The target is an acyl dehydratase from Haloarchaeobius.

Target sequence: MRYFEDLEAGESHDLGTVSLSADEIREFGEQYDPMPMHVDPEVTEPFGGLVASGYHTLAAVNRVVVDEFRSGVAGIAGMSIENHRWHAPVYPDEELTVTLELAERRPSAGRPGTGIVRECVTVTRDGDDGPEPVLTYDSVGLVRRRED

Starting binder: SEREEEVFEEQTELVRRLYNFLKATGQKHPELEKVLEELLEYAKKNDKKGFKKAAKKLKKVVEKNRKIIRKFLEY

The predicted pose of the binder on its target:
Amino acid sequence: MRYFEDLEAGESHDLGTVSLSADEIREFGEQYDPMPMHVDPEVTEPFGGLVASGYHTLAAVNRVVVDEFRSGVAGIAGMSIENHRWHAPVYPDEELTVTLELAERRPSAGRPGTGIVRECVTVTRDGDDGPEPVLTYDSVGLVRRRED
Amino acid sequence: SEREEEVFEEQTELVRRLYNFLKATGQKHPELEKVLEELLEYAKKNDKKGFKKAAKKLKKVVEKNRKIIRKFLEY
């Protein structure tokens, strides 16, 4: 278990990969973002096929971050998602690589026993000219300090 | 069929929206604009066979220029 004091600004982590199947994309779209581009493969075929909702990509990436990073951190609560951008569409079965940089950590002025941590998440896929950005965002949250 | 008519109508609407997006935002993409104009002419004539042929061209242009779809989806 990593507490606030165990985290360092500048840490960089390769958290692995994630992909979304066509069925997953359609199911999410039907429930949460029912635009033709996310739900109807026949309509979307001339436009390159189904495209994942950006919200779906964000949720799937967050699952990777939870499994591969946050589960080992004494987190209390999320505060915000900042500087969020979708850079490219996500197609079925594309392999997305998730990296995390801990950009900032500071003690919380308003809540003793905690610190504030900024996790800069970058999601890429292989492109013709090297890794291509798909999604970037900062996750800002509270982490417990070690009691001593 | 009823499904085929629905697909044609929905595809025509998406083509119109993408074309209008390019014009409204000043995005210059001559190859894409040419294919979209061709599709809209077939749609105006209710020429579904011509539309399907031109849609294959659209697919190839979109595959080479995937980032324009992201901008369109945000609009």

All structures and binding changes described here are computed predictions rather than measurements.

When V15I is introduced into the starting binder, our initial template, the complex with the target is predicted to be weaker. V15, in helix 1, only grazes the target's F47, and with isoleucine there the binder cannot be placed with confidence. There may be no room for the extra carbon, but an uncertain structure cannot confirm that. The template keeps V15.

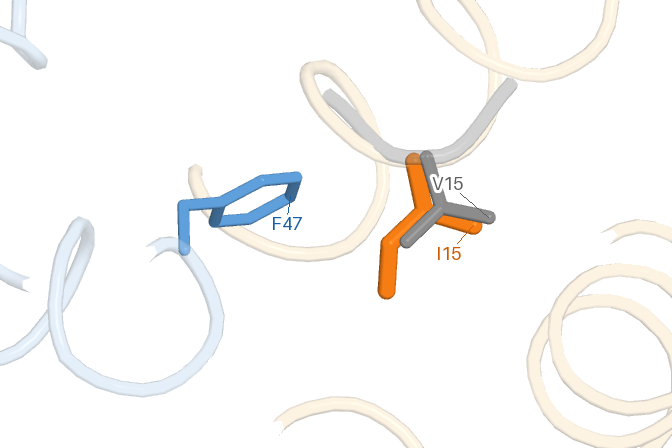
V15I beside the target's F47, with the old side chain in gray, the new one in orange and target residues in blue. In every panel, a dashed line is a polar contact in that particular model; the description keeps to bonds found in a majority of the models.

As for R17Q, the binder is expected to bind about as well as before. R17, also in helix 1, just brushes the target's M35, and glutamine makes no consistent contact. Some contacts shift around helix 4, but the arginine itself seems to contribute little. The mutation is not kept.

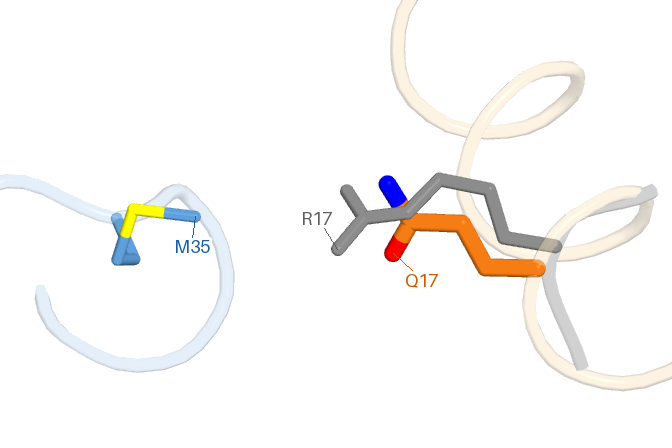
R17Q with the target's M35.

For the E10Y mutant, binding to the target probably persists unchanged. E10 in helix 1 rests against the target's V43, with its negative charge close to the target's D40. Tyrosine removes that charge, keeps V43 and reaches the target's P36, but the binder's Q11 and R70 lose some contacts. The gains and losses may cancel, and the template stays as it is.

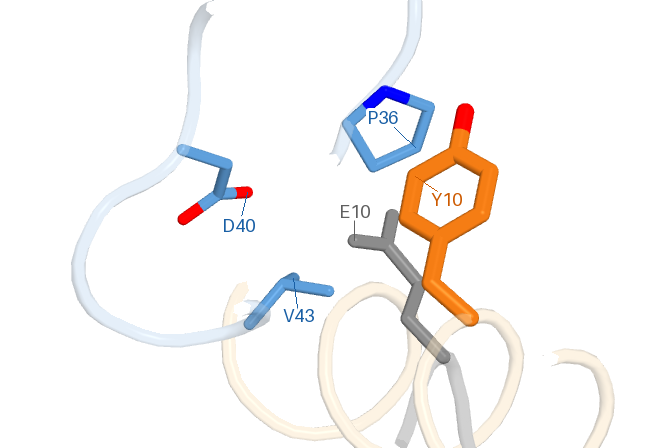
E10Y with the target's P36, D40 and V43.

With V62Y, predicted binding is essentially unaffected. V62 in helix 3 lies against the target's F47. Tyrosine keeps that contact, extends to the target's G48 and hydrogen bonds to its Y91, while helix 4 also picks up contacts. The new contacts don't explain the flat result, and the mutation is left out.

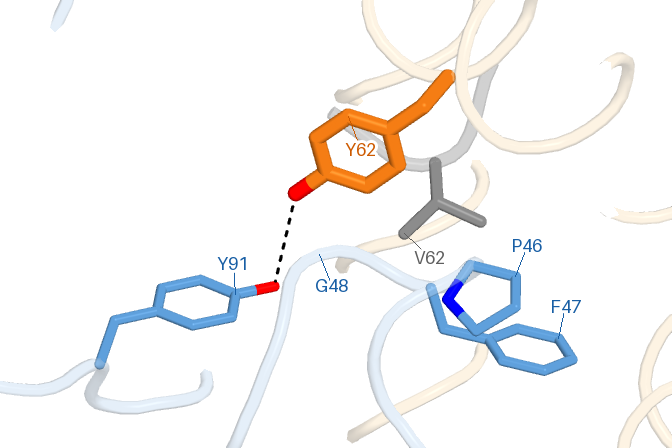
V62Y among the target's P46, F47, G48 and Y91.

When R66E is introduced, the modelled complex is about as tight as before. R66 in helix 4 touches the target's Y91 and forms a salt bridge with its E94, but sits near its positive R125. Glutamate gives up Y91 and E94 and pairs with R125 instead. This looks like an even trade, and R66 stays.

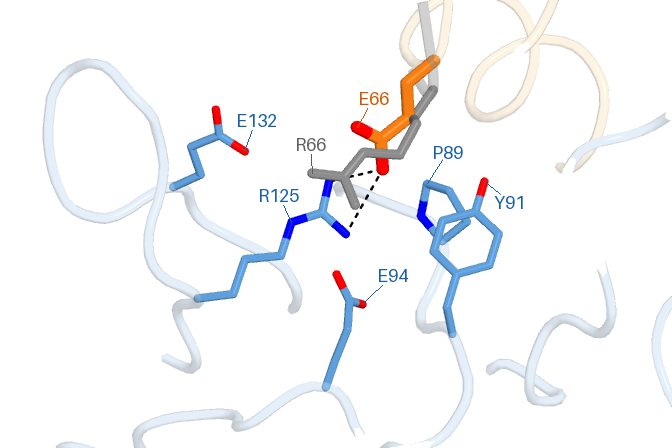
R66E near the target's Y91, E94 and R125.

As for E10L, the binder is predicted to bind better. Leucine keeps the contact with the target's V43 and removes the negative charge beside its D40. Elsewhere, the binder's R70 exchanges the target's H87 for a salt bridge with E132. Tyrosine also removed the charge and brought no gain, so the likely lesson is that a moderately sized aliphatic side chain suits this spot against V43. This mutant becomes the template.

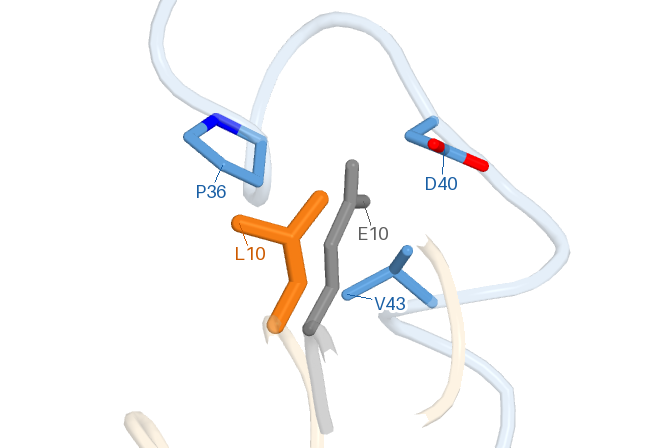
E10L with the target's P36, D40 and V43.

For the K64R mutant, binding probably stays where it was. Neither lysine nor arginine at this helix 3 position touches the target consistently, and the charge is the same, so there is little for the interface to respond to. The template keeps K64.

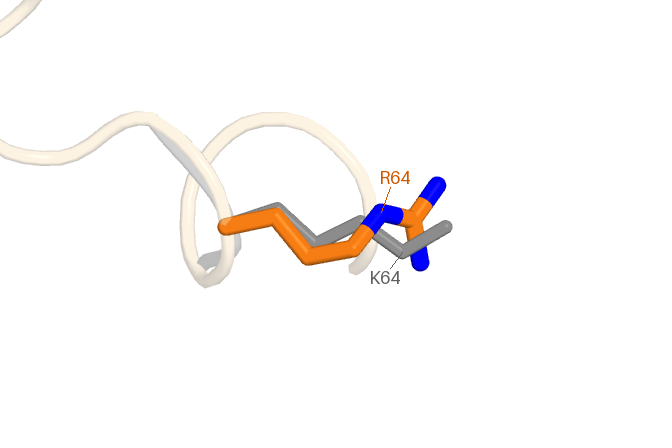
K64R, with no target residue close enough to be drawn.

On the matter of R3H, predicted binding suffers. R3, near the start of helix 1, forms salt bridges with the target's D40 and E42. Histidine still touches E42 and hydrogen bonds to it, but loses D40. Being shorter and mostly uncharged, it is probably a poor substitute for arginine at this acidic patch. R3 is retained.

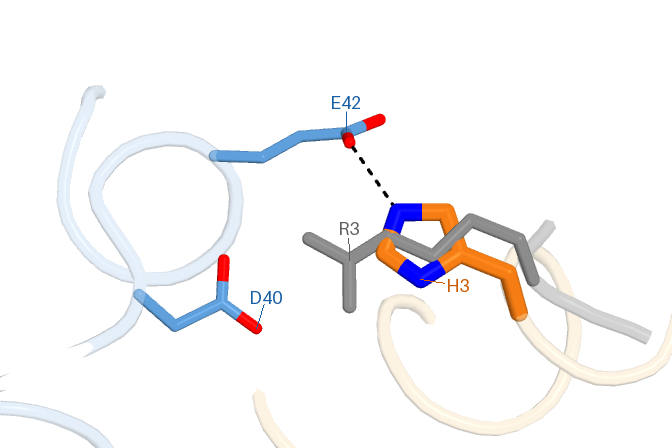
R3H facing the target's D40 and E42.

When Q11Y is introduced, the complex is predicted to be far weaker. Q11 in helix 1 hydrogen bonds to the backbone of the target's E42 and V43 and nestles against V43 and P46. The tyrosine mutant has no reliable bound arrangement. Backbone hydrogen bonds demand precise geometry, which a bulky ring presumably cannot reproduce in the space the amide occupies. Q11 stays.

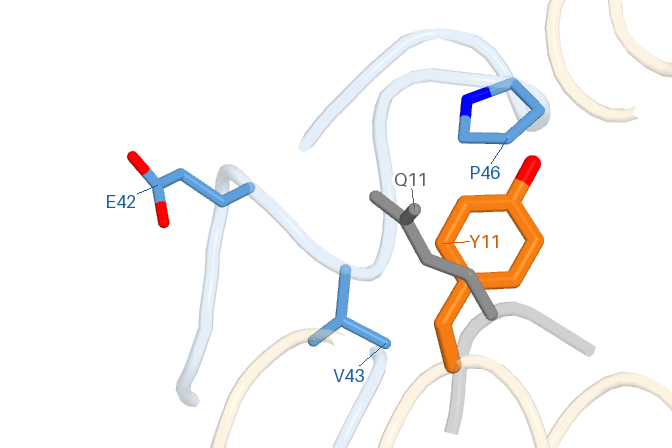
Q11Y with the target's E42, V43 and P46.

As for R66Q, the binder should bind about as well as before. In the current template R66 only skims the target's Y91, and glutamine has no lasting contact, although the binder's V15 settles against the target's F47. With positive, negative and neutral side chains all faring alike, position 66 appears peripheral. The template is unchanged.

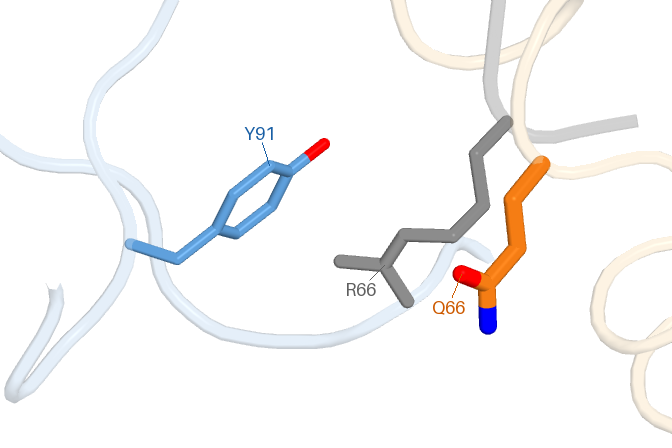
R66Q near the target's Y91.

For the R70E mutant, binding to the target probably improves. R70 in helix 4 lies against the target's A88 and P89 and pairs with its E132, but is also close to its R125. Glutamate keeps P89, gives up A88 and E132, and forms a salt bridge with R125. The binder's V15 also gains contact with the target's F47.

Turning repulsion into attraction is the likely benefit. The same pairing with R125 brought no gain from position 66, so where the charge sits seems to matter. R70E joins the template.

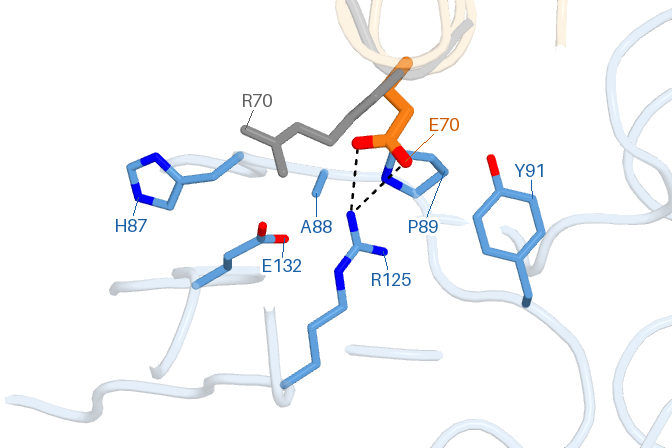
R70E among the target's A88, P89, Y91, R125 and E132.

With V7Y, predicted binding suffers badly. V7 in helix 1 fits against the target's E42 and V43, and with tyrosine in its place the binder's position on the target becomes uncertain. As at neighboring position 11, the helix probably lies too close to the target to take an aromatic ring. V7 is kept.

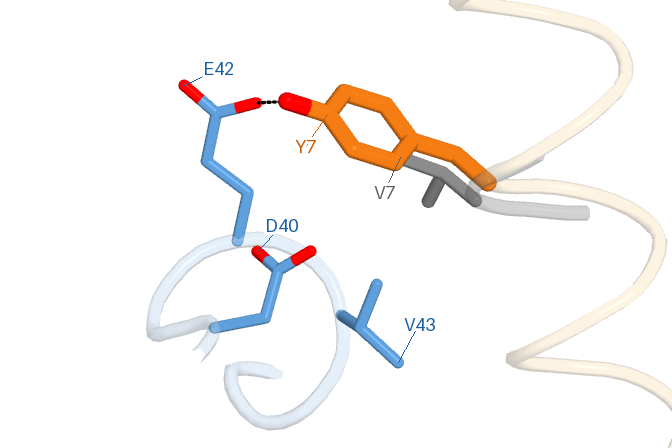
V7Y beside the target's D40, E42 and V43.

When E74I is introduced, the modelled complex is tighter. E74, at the end of helix 4, touches only the target's A88, whereas isoleucine spreads across its W86, H87 and A88. The binder's E70 also gains a hydrogen bond to the target's Y91. A branched hydrophobic side chain likely covers this largely nonpolar loop better than a carboxylate can. E74I is carried forward.

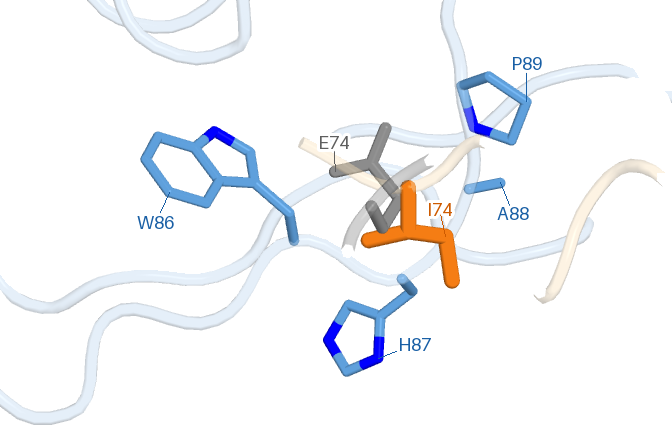
E74I along the target's W86, H87, A88 and P89.

As for L14M/V62S, the binder is expected to bind better. L14 in helix 1 contacts the target's M37 and F47, and the longer, more flexible methionine keeps these while reaching T44. In helix 3, serine gives up the contact V62 had with the target's F47 and hydrogen bonds to the backbone of its P46. Either change could be responsible, and since neither is tested alone, the credit cannot be divided. Both enter the template.

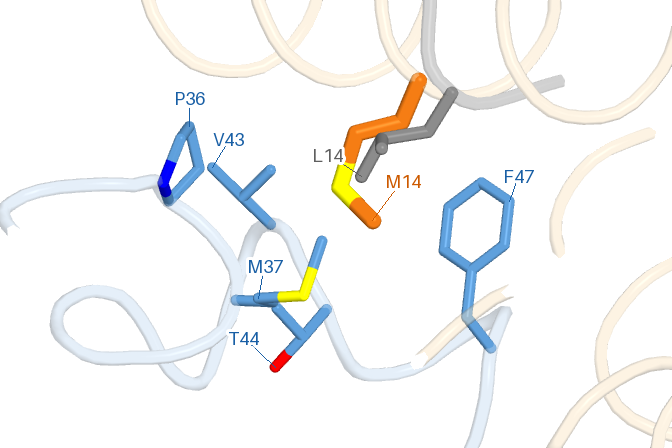
L14M among the target's P36, M37, V43, T44 and F47.

For the K59H mutant, binding probably persists at about the same level. K59 in helix 3 lies along the target's E45 and P46 and forms a salt bridge with E45. Histidine loses P46 but still touches E45, now through a hydrogen bond. That suggests a polar partner for E45 is enough here, even without a full positive charge. The template retains K59.

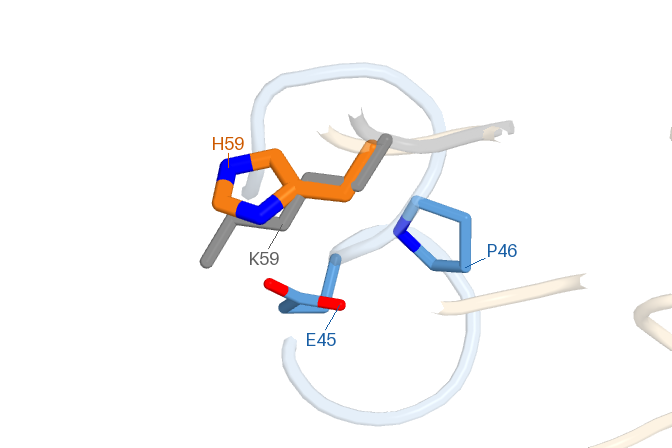
K59H with the target's E45 and P46.

On the matter of L58G, predicted binding drops sharply. L58 in helix 3 presses against the target's P46 and F47, and glycine has no side chain to replace it. The damage spreads, as the binder's M14 loses the target's T44 and K59 no longer lies snugly along E45 and P46. Glycine probably leaves a hole in the hydrophobic center of the interface and may also loosen the helix. L58 stays.

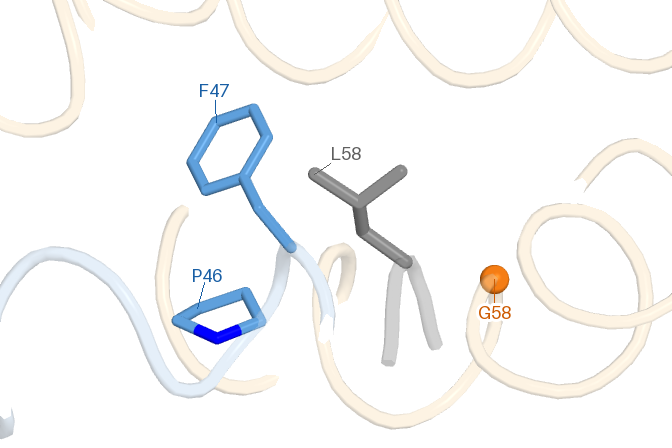
L58G next to the target's P46 and F47.

When L10E/E70H is introduced, the complex is predicted to be weaker. Glutamate at position 10 still touches the target's V43 but restores a negative charge there. Histidine at position 70 keeps the target's P89 and the hydrogen bond to Y91, but loses the salt bridge with R125 and the close fit against Y91. The binder's M14 also slips off the target's T44. Both mutations remove side chains that helped earlier, though their shares of the loss cannot be separated. Neither is kept.

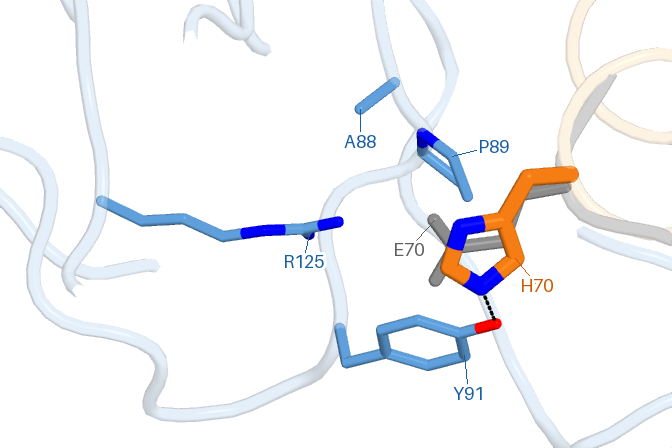
E70H near the target's A88, P89, Y91 and R125.

The best design overall is E10L/L14M/V62S/R70E/E74I. It is predicted to bind far better than the starting binder, and its interface is modelled with confidence.

Final binder: SEREEEVFELQTEMVRRLYNFLKATGQKHPELEKVLEELLEYAKKNDKKGFKKAAKKLKKVSEKNRKIIEKFLIY

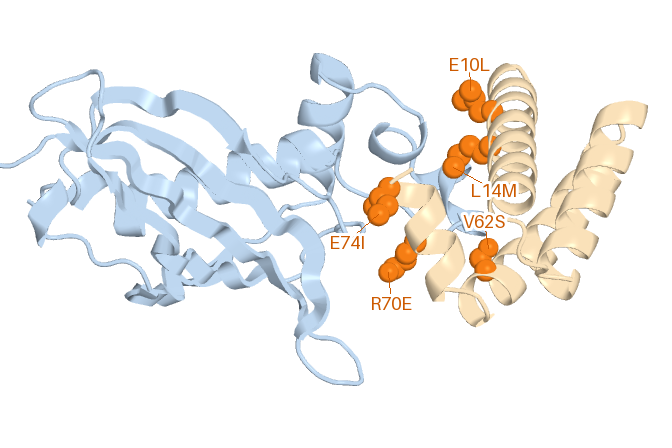
The final complex, with the target in pale blue, the binder in pale orange and the side chains that differ from the start as orange spheres.

The predictions favor a binder that closely covers the target's stretch from E42 to F47. The binder's L58, M14 and L18 gather around the target's F47, and the hydrophobic bulk of L58 looks especially important. Helix 1 is best served by a compact valine at 7, a leucine at 10 against the target's V43, and a glutamine at 11 to hydrogen bond with the target's backbone. In helix 3, S62 also bonds to the backbone, though its benefit is only seen together with M14.

Around that center, the predictions favor arginine at binder position 3 for the target's D40 and E42, lysine or histidine at 59 for its E45, and glutamate at 70 for its R125 and Y91. Hydrophobic side chains at binder positions 73 and 74, here leucine and isoleucine, cover the target's loop from H87 to P89.

The changes to avoid, by these predictions, are tyrosine at binder positions 7 or 11, isoleucine at 15, histidine at 3 and glycine at 58. Glutamate at 10 and arginine at 70, each near a like charge on the target, also fare worse than the side chains that replace them. The substitutions tried at 17, 64 and 66 make little difference to predicted binding.